A lysine on a helix of the target, able to offer a positive charge, a long hydrocarbon stem and backbone hydrogen bonds, stood beside a patch of alanines where a nanobody's loops met the surface. The target was the DNA-binding transcriptional regulator Nlp from an unclassified Candidatus Accumulibacter, possibly just one domain of it.

Target: MEPADIQCALKKARTSQAEIARKLGVSPTTVTYVVTGKSTSRRIATAIAAATGLTLDVLWPGRYSTPKETA

Starting nanobody: QVQLQESGGGLVQPGGSLTLSCAASGYTSLPLYDGWFRQAPGKENEGVAAINAIVDRITYADSVKGRFTISRDNAKDTVYLRMNSLKPEDTAIYYCASVHIDDYDGRPKTYWGQGTQVTVSS

Co-folded model of the target and the binder:
């Protein structure tokens, strides 16, 4: 998904990048970097996936692959 | 390590009400989901109700909609299941579950309680 689509999904879930940052105890800039793909954080990405109801692979294809058979 | 303790189960007449509690204790990380599951004798585990701890979104199984209510007290780290209009088919062991983000690897980890028996006897 494009960053704008991810932001839209968060808005449809009645939350925001700032709210995610607040719940995780991280800066809003840190969350923005993960949304735009400028950095990776499974912790932040997992919270966004939980908030939107989408999978990590839908949100960021290939970035957070955790196949059941691999560590 | 998160520890979950259910309480509030018991024997109740059809049409009656019970409220289950699930208290979280121990070292806790960020909760993602809290939920209630049940298993009746000879049946598979069934999801009953869930709350998304990030956005407070609530989901119910169709069989309990309008009769059961899930809620969370964040100050007490406790999840409740208020069960009204109970039927004999609601008889089961009820388990609470909580999914937390592991602080070390960022992966979700699921924790289960020991279960509490609910019996609806006609």
């Amino acid at each position: 998904m494009e960053p704008a689509d991810i932001q839209c999904a968060l808005k449809k879930a009645r939350t925001s990048q700032a709210e995610i940052a607040r719940k995780l105890g991280v800066s809003p800039t840190t969350v923005t970097y993960v949304v735009t793909g400028k950095s990776t954080s499974r912790r932040i990405a997992t919270a966004i996936a939980a908030a939107t109801g989408l999978t990590l692979d839908v949100l960021w294809p290939g970035r957070y692959s955790t196949p059941k058979e691999t560590a | 390590q998160v520890q979950l303790q259910e309480s509030g189960g018991g024997l109740v007449q059809p049409g009656g009400s019970l409220t289950l509690s699930c208290a979280a204790s121990g070292y806790t990380s960020l909760p993602l989901y809290d939920g209630w599951f049940r298993q009746a004798p000879g049946k598979e585990n069934e999801g009953v109700a869930a709350i998304n701890a990030i956005v407070d979104r609530i989901t119910y199984a169709d069989s309990v909609k309008g009769r059961f209510t899930i809620s969370r007290d964040n100050a007490k780290d406790t999840v409740y299941l208020r069960m009204n209009s109970l039927k004999p088919e609601d008889t089961a062991i009820y388990y609470c579950a909580s999914v937390h983000i592991d602080d070390y690897d960022g992966r979700p980890k699921t924790y289960w309680g020991q279960g509490t028996q609910v019996t609806v006897s006609s």

Every structure and binding effect here was computed, not measured. Numbering runs sequentially along each chain, without an antibody scheme. Each mutant was built from, and compared with, the incumbent, the best design so far. Swapped residues always belong to the nanobody, and the partners they touched to the target.

The first mutant changed glycine 106 to isoleucine in CDR3, where the glycine's backbone hydrogen-bonded to the target's Thr46. The modelled interaction got weaker, and no reliable binding arrangement emerged. A branched side chain may have prevented a bend that glycine allowed.

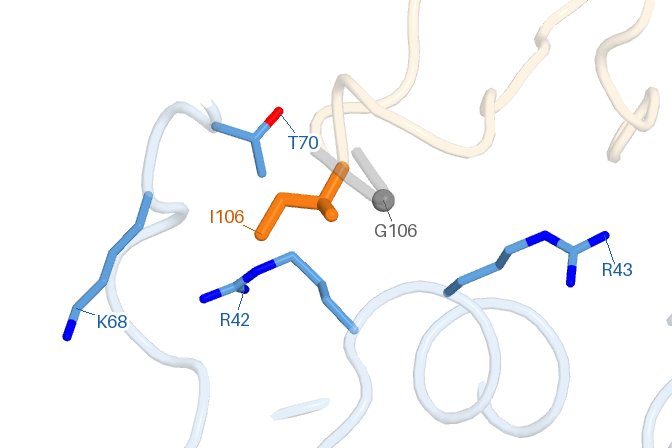
Glycine 106 to isoleucine near Arg42 and Arg43, with the old residue gray, the new one orange and the target blue. Throughout, dashed lines are the polar contacts of just the one model drawn; the description keeps to bonds found in a majority of the models.

Next came leucine 32 to isoleucine, asparagine 52 to isoleucine, aspartate 103 to tryptophan and glycine 106 to tryptophan. Leu32 had rested on Ala50, Asn52 had bonded to that alanine's backbone, Asp103 had paired with Arg43, and Gly106 had bonded to Thr46. Predicted binding weakened, with the placement uncertain. Hydrophobic side chains could replace neither the amide's hydrogen bond nor the salt bridge.

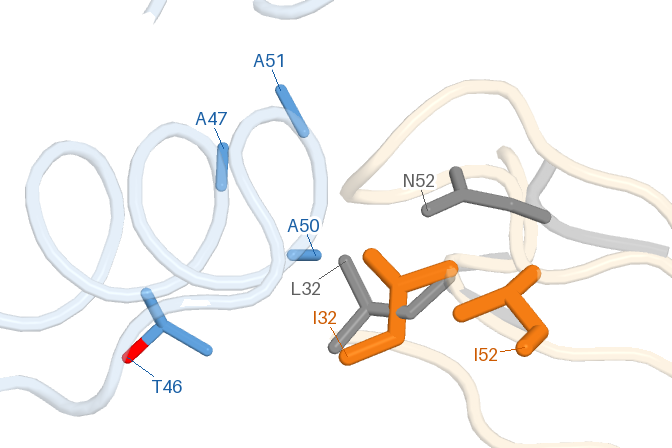
Isoleucines 32 and 52 overlaid on the earlier pose near Ala50 and Ala51.

Another mutant combined leucine 30 to glutamate, asparagine 52 to lysine, isoleucine 54 to lysine and isoleucine 101 to glycine. Besides Asn52's bond, this involved Leu30's contact with Leu24, Ile54's with Lys23 and Ala51, and Ile101's with Arg43, Thr46 and Ala47. The result was a weaker modelled interaction and no dependable pose. Charges probably suited this largely nonpolar patch poorly.

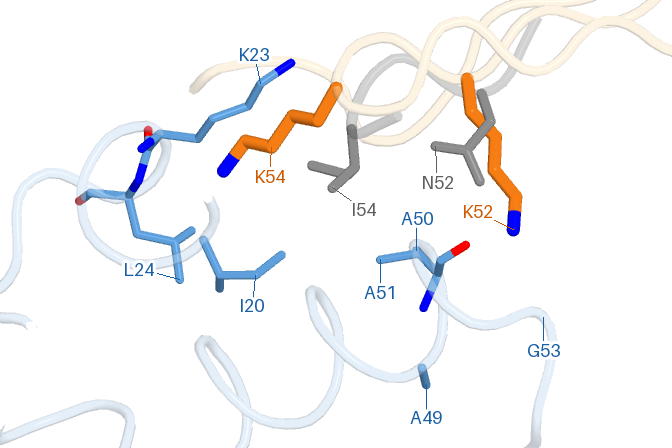
Lysines 52 and 54 overlaid on the earlier pose near Lys23, Ala50 and Ala51.

Leucine 30 to asparagine, alanine 53 to glycine, isoleucine 54 to valine and glycine 106 to arginine followed. Leu30 had touched Leu24, while the backbones of Ala53 and Ile54 had bonded to Lys23, and that of Gly106 to Thr46. Binding was predicted to weaken, and the docking was unresolved. Reduced hydrophobic cover may have contributed.

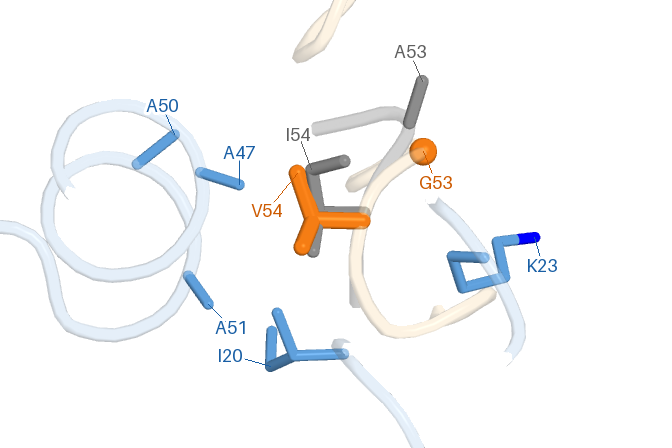
Valine 54 and glycine 53 near Ile20, Lys23 and Ala51.

Asparagine 52 to lysine and isoleucine 54 to lysine returned, with isoleucine 101 to glutamate and aspartate 105 to leucine. The first three positions lay against the alanine patch, while Asp105 only grazed Arg42. The modelled interaction weakened and its geometry became uncertain, plausibly because burying charges is costly.

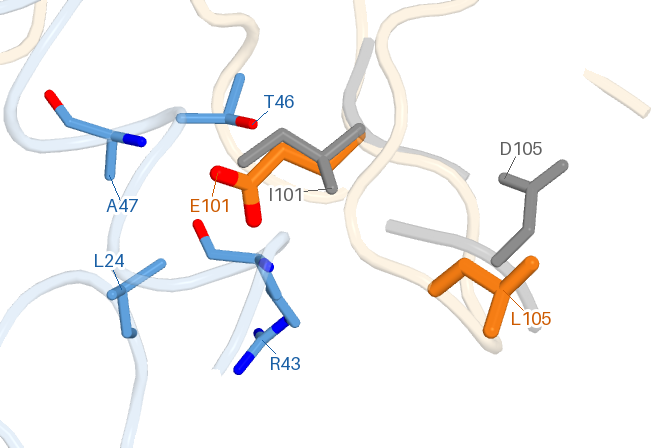
Glutamate 101 and leucine 105 overlaid on the earlier pose near Arg43, Thr46 and Ala47.

Tyrosine 33 to histidine, aspartate 103 to serine, glycine 106 to alanine and arginine 107 to glycine altered residues touching Ala50, Arg43, Thr46 and Arg42, respectively. This mutant's predicted binding was weaker, without a trustworthy pose. Any relief from separating Arg107 and the like-charged Arg42 was apparently outweighed.

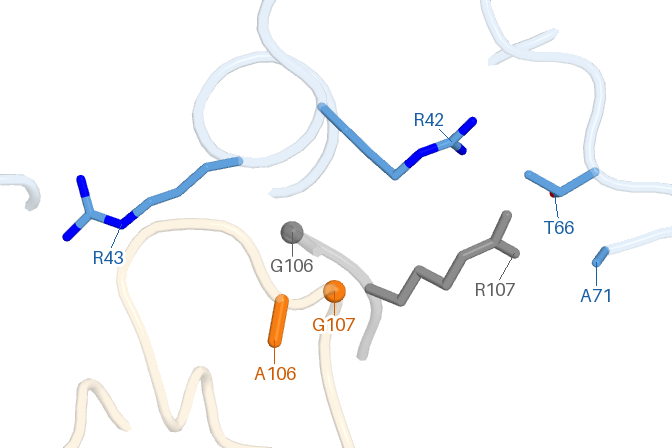
Glycine 107 and alanine 106 overlaid on the earlier pose near Arg42 and Arg43.

Then came alanine 53 to glycine, aspartate 103 to arginine, glycine 106 to alanine and proline 108 to serine. Ala53 had bonded to Lys23, Asp103 to Arg43 and Gly106 to Thr46, which Pro108 merely brushed. The modelled interaction came out weaker, with no settled arrangement. Turning a salt bridge into repulsion was one likely cost.

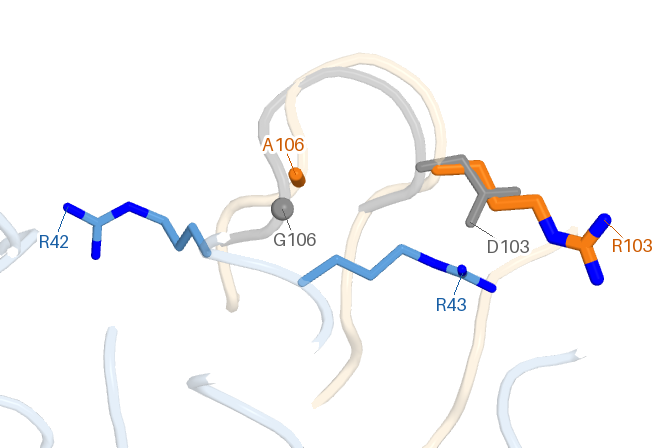
Alanine 106 and arginine 103 near Arg42 and Arg43.

The next mutant carried serine 29 to glycine, leucine 30 to isoleucine, isoleucine 54 to methionine and isoleucine 101 to leucine. Ser29 had no lasting partner; the others covered Leu24, Lys23 and Ala51, and Arg43, Thr46 and Ala47, respectively. The modelled interaction got stronger, and this became the incumbent. Ile30 still touched Leu24, and Leu101 kept Arg43 and Thr46. Met54 lost the backbone bond but lay across Lys23, Ala47 and Ala51. Elsewhere, the nanobody's Asp56 gained a salt bridge to Lys23, while its Tyr33 and Arg57 bonded to the backbones of Ala50 and Ala13. Reshaped hydrophobic side chains may have seated the loops better, though no single swap could be credited.

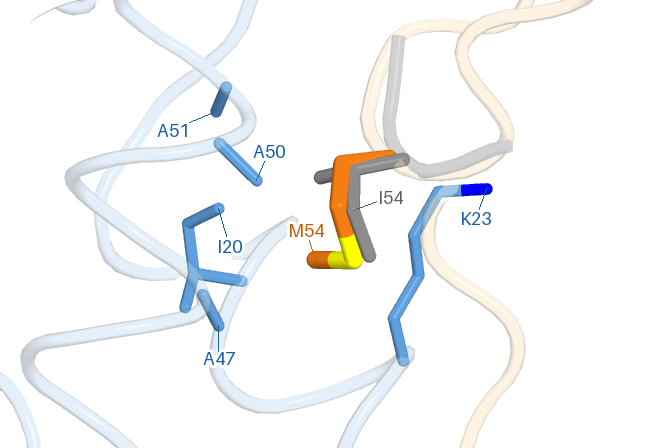
Isoleucine 54 to methionine near Lys23, Ala47 and Ala51.

Leucine 32 to isoleucine, valine 55 to isoleucine, aspartate 56 to asparagine and glycine 106 to glutamine came next. Leu32 had touched Ala50, Val55 had nestled against Thr15 and Ala51, Asp56 had paired with Lys23, and Gly106 had bonded to Thr46. Predicted binding became much weaker, leaving no credible pose. Neutralizing Lys23's partner probably contributed.

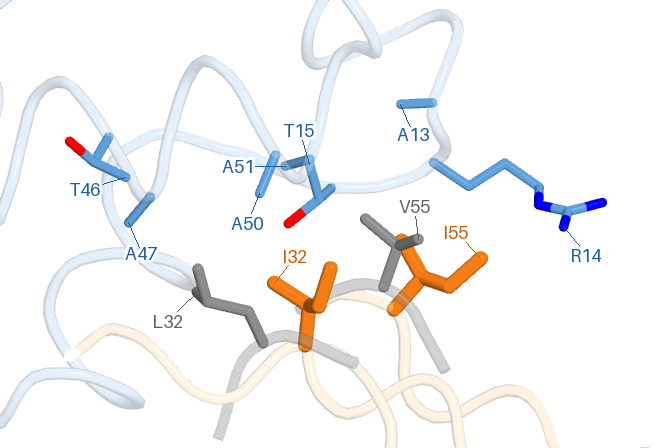
Isoleucines 55 and 32 near Thr15, Ala50 and Ala51.

A lone swap, alanine 53 to asparagine, changed a CDR2 residue whose backbone bonded to Lys23. It strengthened the modelled interaction and was carried forward. Asn53 made the same bond and no new one, so its contacts did not explain the gain.

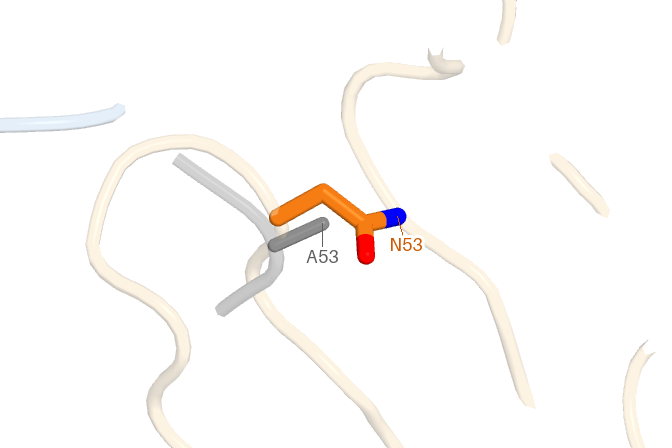
Alanine 53 to asparagine, with no target residue close enough to draw.

Tyrosine 33 to histidine, valine 55 to isoleucine, leucine 101 to serine and proline 108 to isoleucine were tried together. Tyr33 now only skimmed Ala50, while Val55 met Thr15 and Ala51, Leu101 met Arg43 and Thr46, and Pro108 met Thr46. The modelled interaction weakened sharply, and placement was unreliable. Serine was perhaps too small and polar to stand in for leucine.

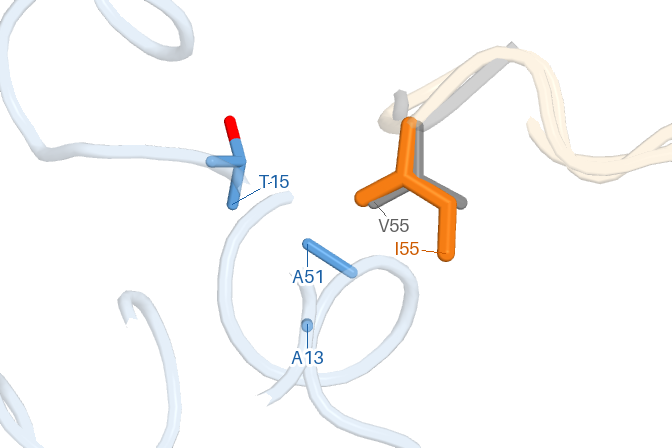
Valine 55 to isoleucine near Ala13, Thr15 and Ala51.

Another set comprised leucine 32 to isoleucine, asparagine 52 to aspartate, aspartate 56 to tyrosine and glycine 106 to leucine. Leu32 and Asn52 had engaged Ala50, Asp56 had paired with Lys23 close to the like-charged Glu19, and Gly106 had only fleeting contacts. Far weaker predicted binding followed, with no clear pose. Aspartate 52 could not donate asparagine's hydrogen bond, and tyrosine could not form a salt bridge, both plausible costs.

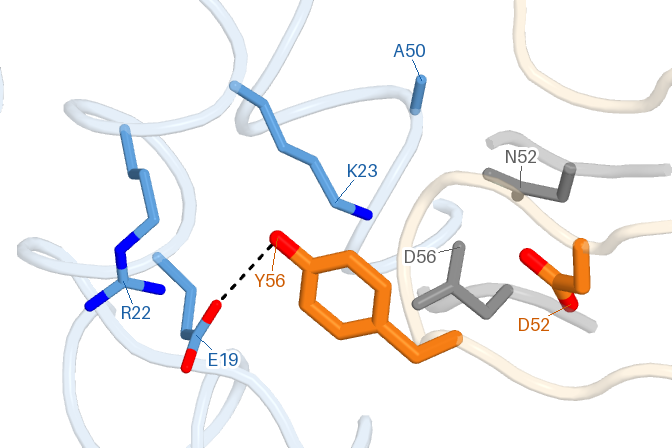
Tyrosine 56 and aspartate 52 near Glu19, Lys23 and Ala50.

Isoleucine 30 to tryptophan, tyrosine 33 to phenylalanine, arginine 57 to valine and aspartate 103 to leucine replaced residues then in light contact with Lys23, Ala50, Ala13 and Arg43, respectively. The modelled interaction got much weaker and could not be reliably located. Such faint contacts did not explain the loss.

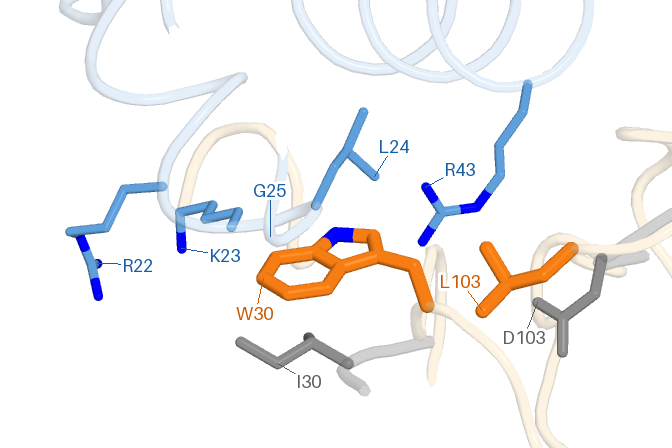
Tryptophan 30 and leucine 103 overlaid on the earlier pose near Lys23, Leu24 and Arg43.

Proline 31 to valine, histidine 100 to leucine, proline 108 to alanine and lysine 109 to tyrosine followed. Only Pro108 had a steady partner, Thr46. The modelled interaction grew stronger, giving a new incumbent. None of the new residues held the target, but the nanobody's Met54 reached Ile20, Leu101 reached Ala47, Asp102 paired with Arg43, and Arg107 left the like-charged Arg42. The benefit was probably indirect, through altered loop shape.

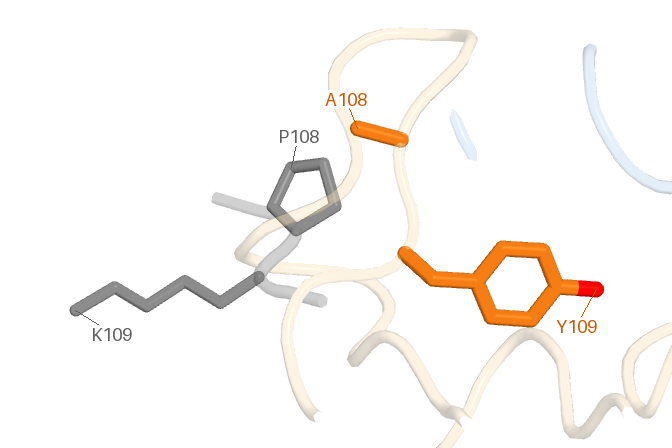
Alanine 108 and tyrosine 109 with the old binder overlaid on the new pose, and no target residue close enough to draw.

Glycine 29 to serine, isoleucine 30 to leucine, asparagine 53 to alanine and leucine 101 to isoleucine restored starting residues. Gly29 had no partner, Ile30 touched Leu24, Asn53 bonded to Lys23, and Leu101 covered Arg43, Thr46 and Ala47. Predicted binding weakened. Positions 53 and 101 kept their contacts, but Leu30 only brushed Lys23 and Leu24, and Met54 traded Ile20 for Ala50. Looser packing may have contributed, as may losing the helpful asparagine.

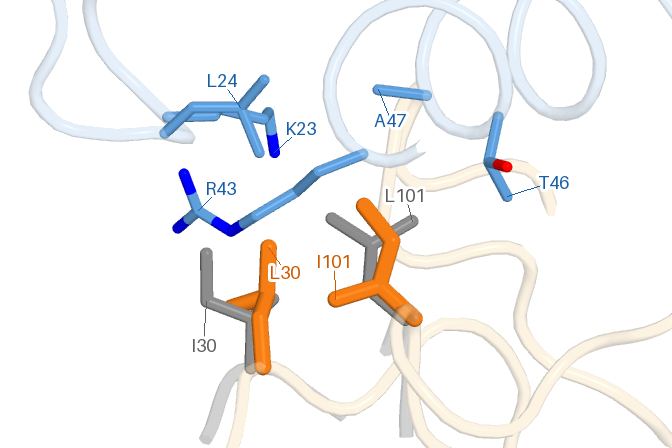
Isoleucine 101 and leucine 30 near Leu24, Arg43 and Thr46.

Asparagine 52 to glutamate, aspartate 56 to glycine, leucine 101 to alanine and aspartate 102 to asparagine altered the bond to Ala50, the salt bridges to Lys23 and Arg43, and the cover over Thr46 and Ala47. The modelled interaction was far weaker, with no convincing arrangement. Stripping acidic partners from a basic surface was a likely cause.

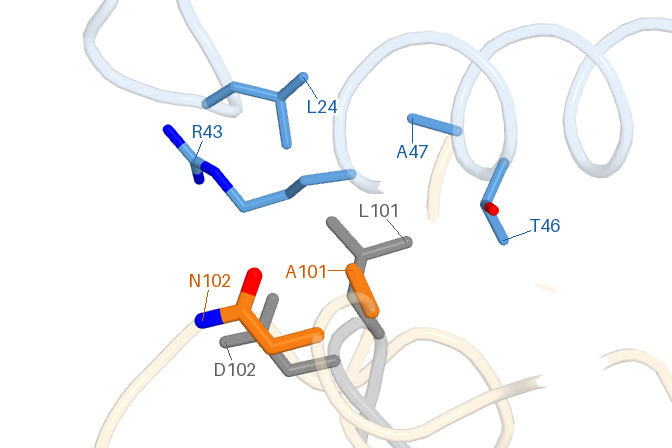
Alanine 101 and asparagine 102 near Arg43, Thr46 and Ala47.

Leucine 32 to tryptophan, tyrosine 33 to tryptophan, asparagine 53 to aspartate and arginine 57 to lysine came together. Leu32 and, faintly, Tyr33 had touched Ala50, while Asn53 had bonded to Lys23 and Arg57 to Ala13's backbone. Predicted binding fell steeply, and the pose was undetermined. The large rings may have crowded Ala50.

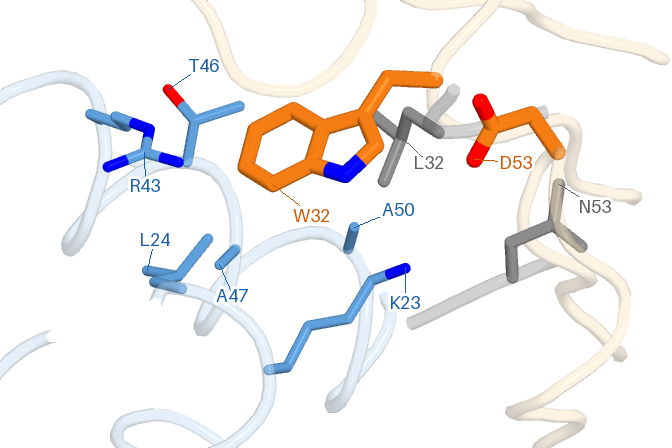
Tryptophan 32 and aspartate 53 near Lys23, Leu24 and Ala50.

A further mutant joined leucine 32 to isoleucine, asparagine 52 to valine, methionine 54 to aspartate and aspartate 102 to glutamate. Leu32 and Asn52 had engaged Ala50, Met54 had covered Ile20, Ala47 and Ala51, and Asp102 had paired with Arg43. The modelled interaction weakened greatly, and no firm placement remained. A carboxylate among nonpolar residues was probably unwelcome.

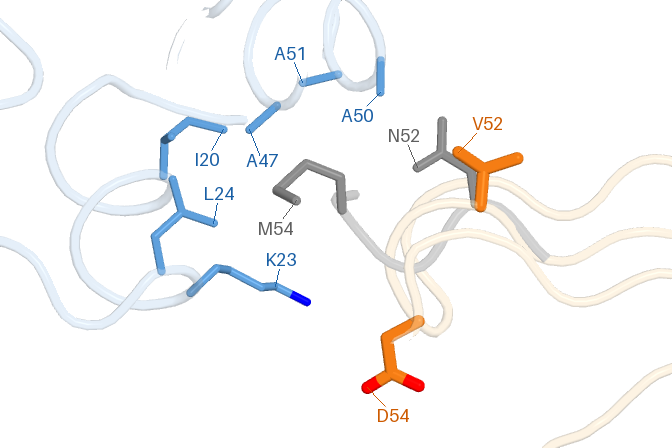
Aspartate 54 and valine 52 overlaid on the earlier pose near Ile20, Ala50 and Ala51.

The best design was therefore the mutant that introduced Val31, Leu100, Ala108 and Tyr109, retaining Gly29, Ile30, Asn53, Met54 and Leu101 from earlier gains. Its modelled interaction was far stronger than the starting one, though the interface was predicted with only moderate confidence.

Final nanobody: QVQLQESGGGLVQPGGSLTLSCAASGYTGIVLYDGWFRQAPGKENEGVAAINNMVDRITYADSVKGRFTISRDNAKDTVYLRMNSLKPEDTAIYYCASVLLDDYDGRAYTYWGQGTQVTVSS

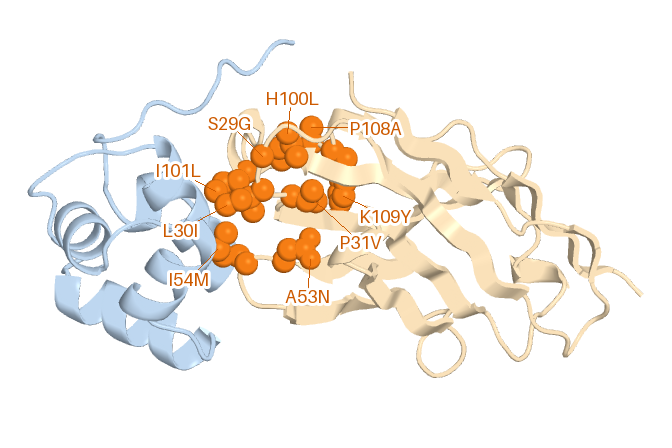
The final complex, with the target pale blue, the nanobody pale orange and side chains differing from the start as orange spheres.

The predictions favored medium-sized hydrophobic side chains over the target's nonpolar patch: Ile30 on Leu24, Leu32 on Ala50, Met54 across Ile20, Ala47 and Ala51, Val55 on Thr15 and Ala51, and Leu101 along Arg43, Thr46 and Ala47, with Tyr104 also on Thr46. Around these they favored acids, Asp56 for Lys23 and Asp102 for Arg43, and hydrogen bonds from Asn52 and Arg57 to the backbones of Ala50 and Ala13. Asparagine was preferred to alanine at position 53, whose backbone held Lys23.

They disfavored replacing Gly106 and, more tentatively because those swaps came in groups, charges at positions 52 and 54, small or polar residues at 101, bulky rings at 30 and 32, and loss of the acidic partners.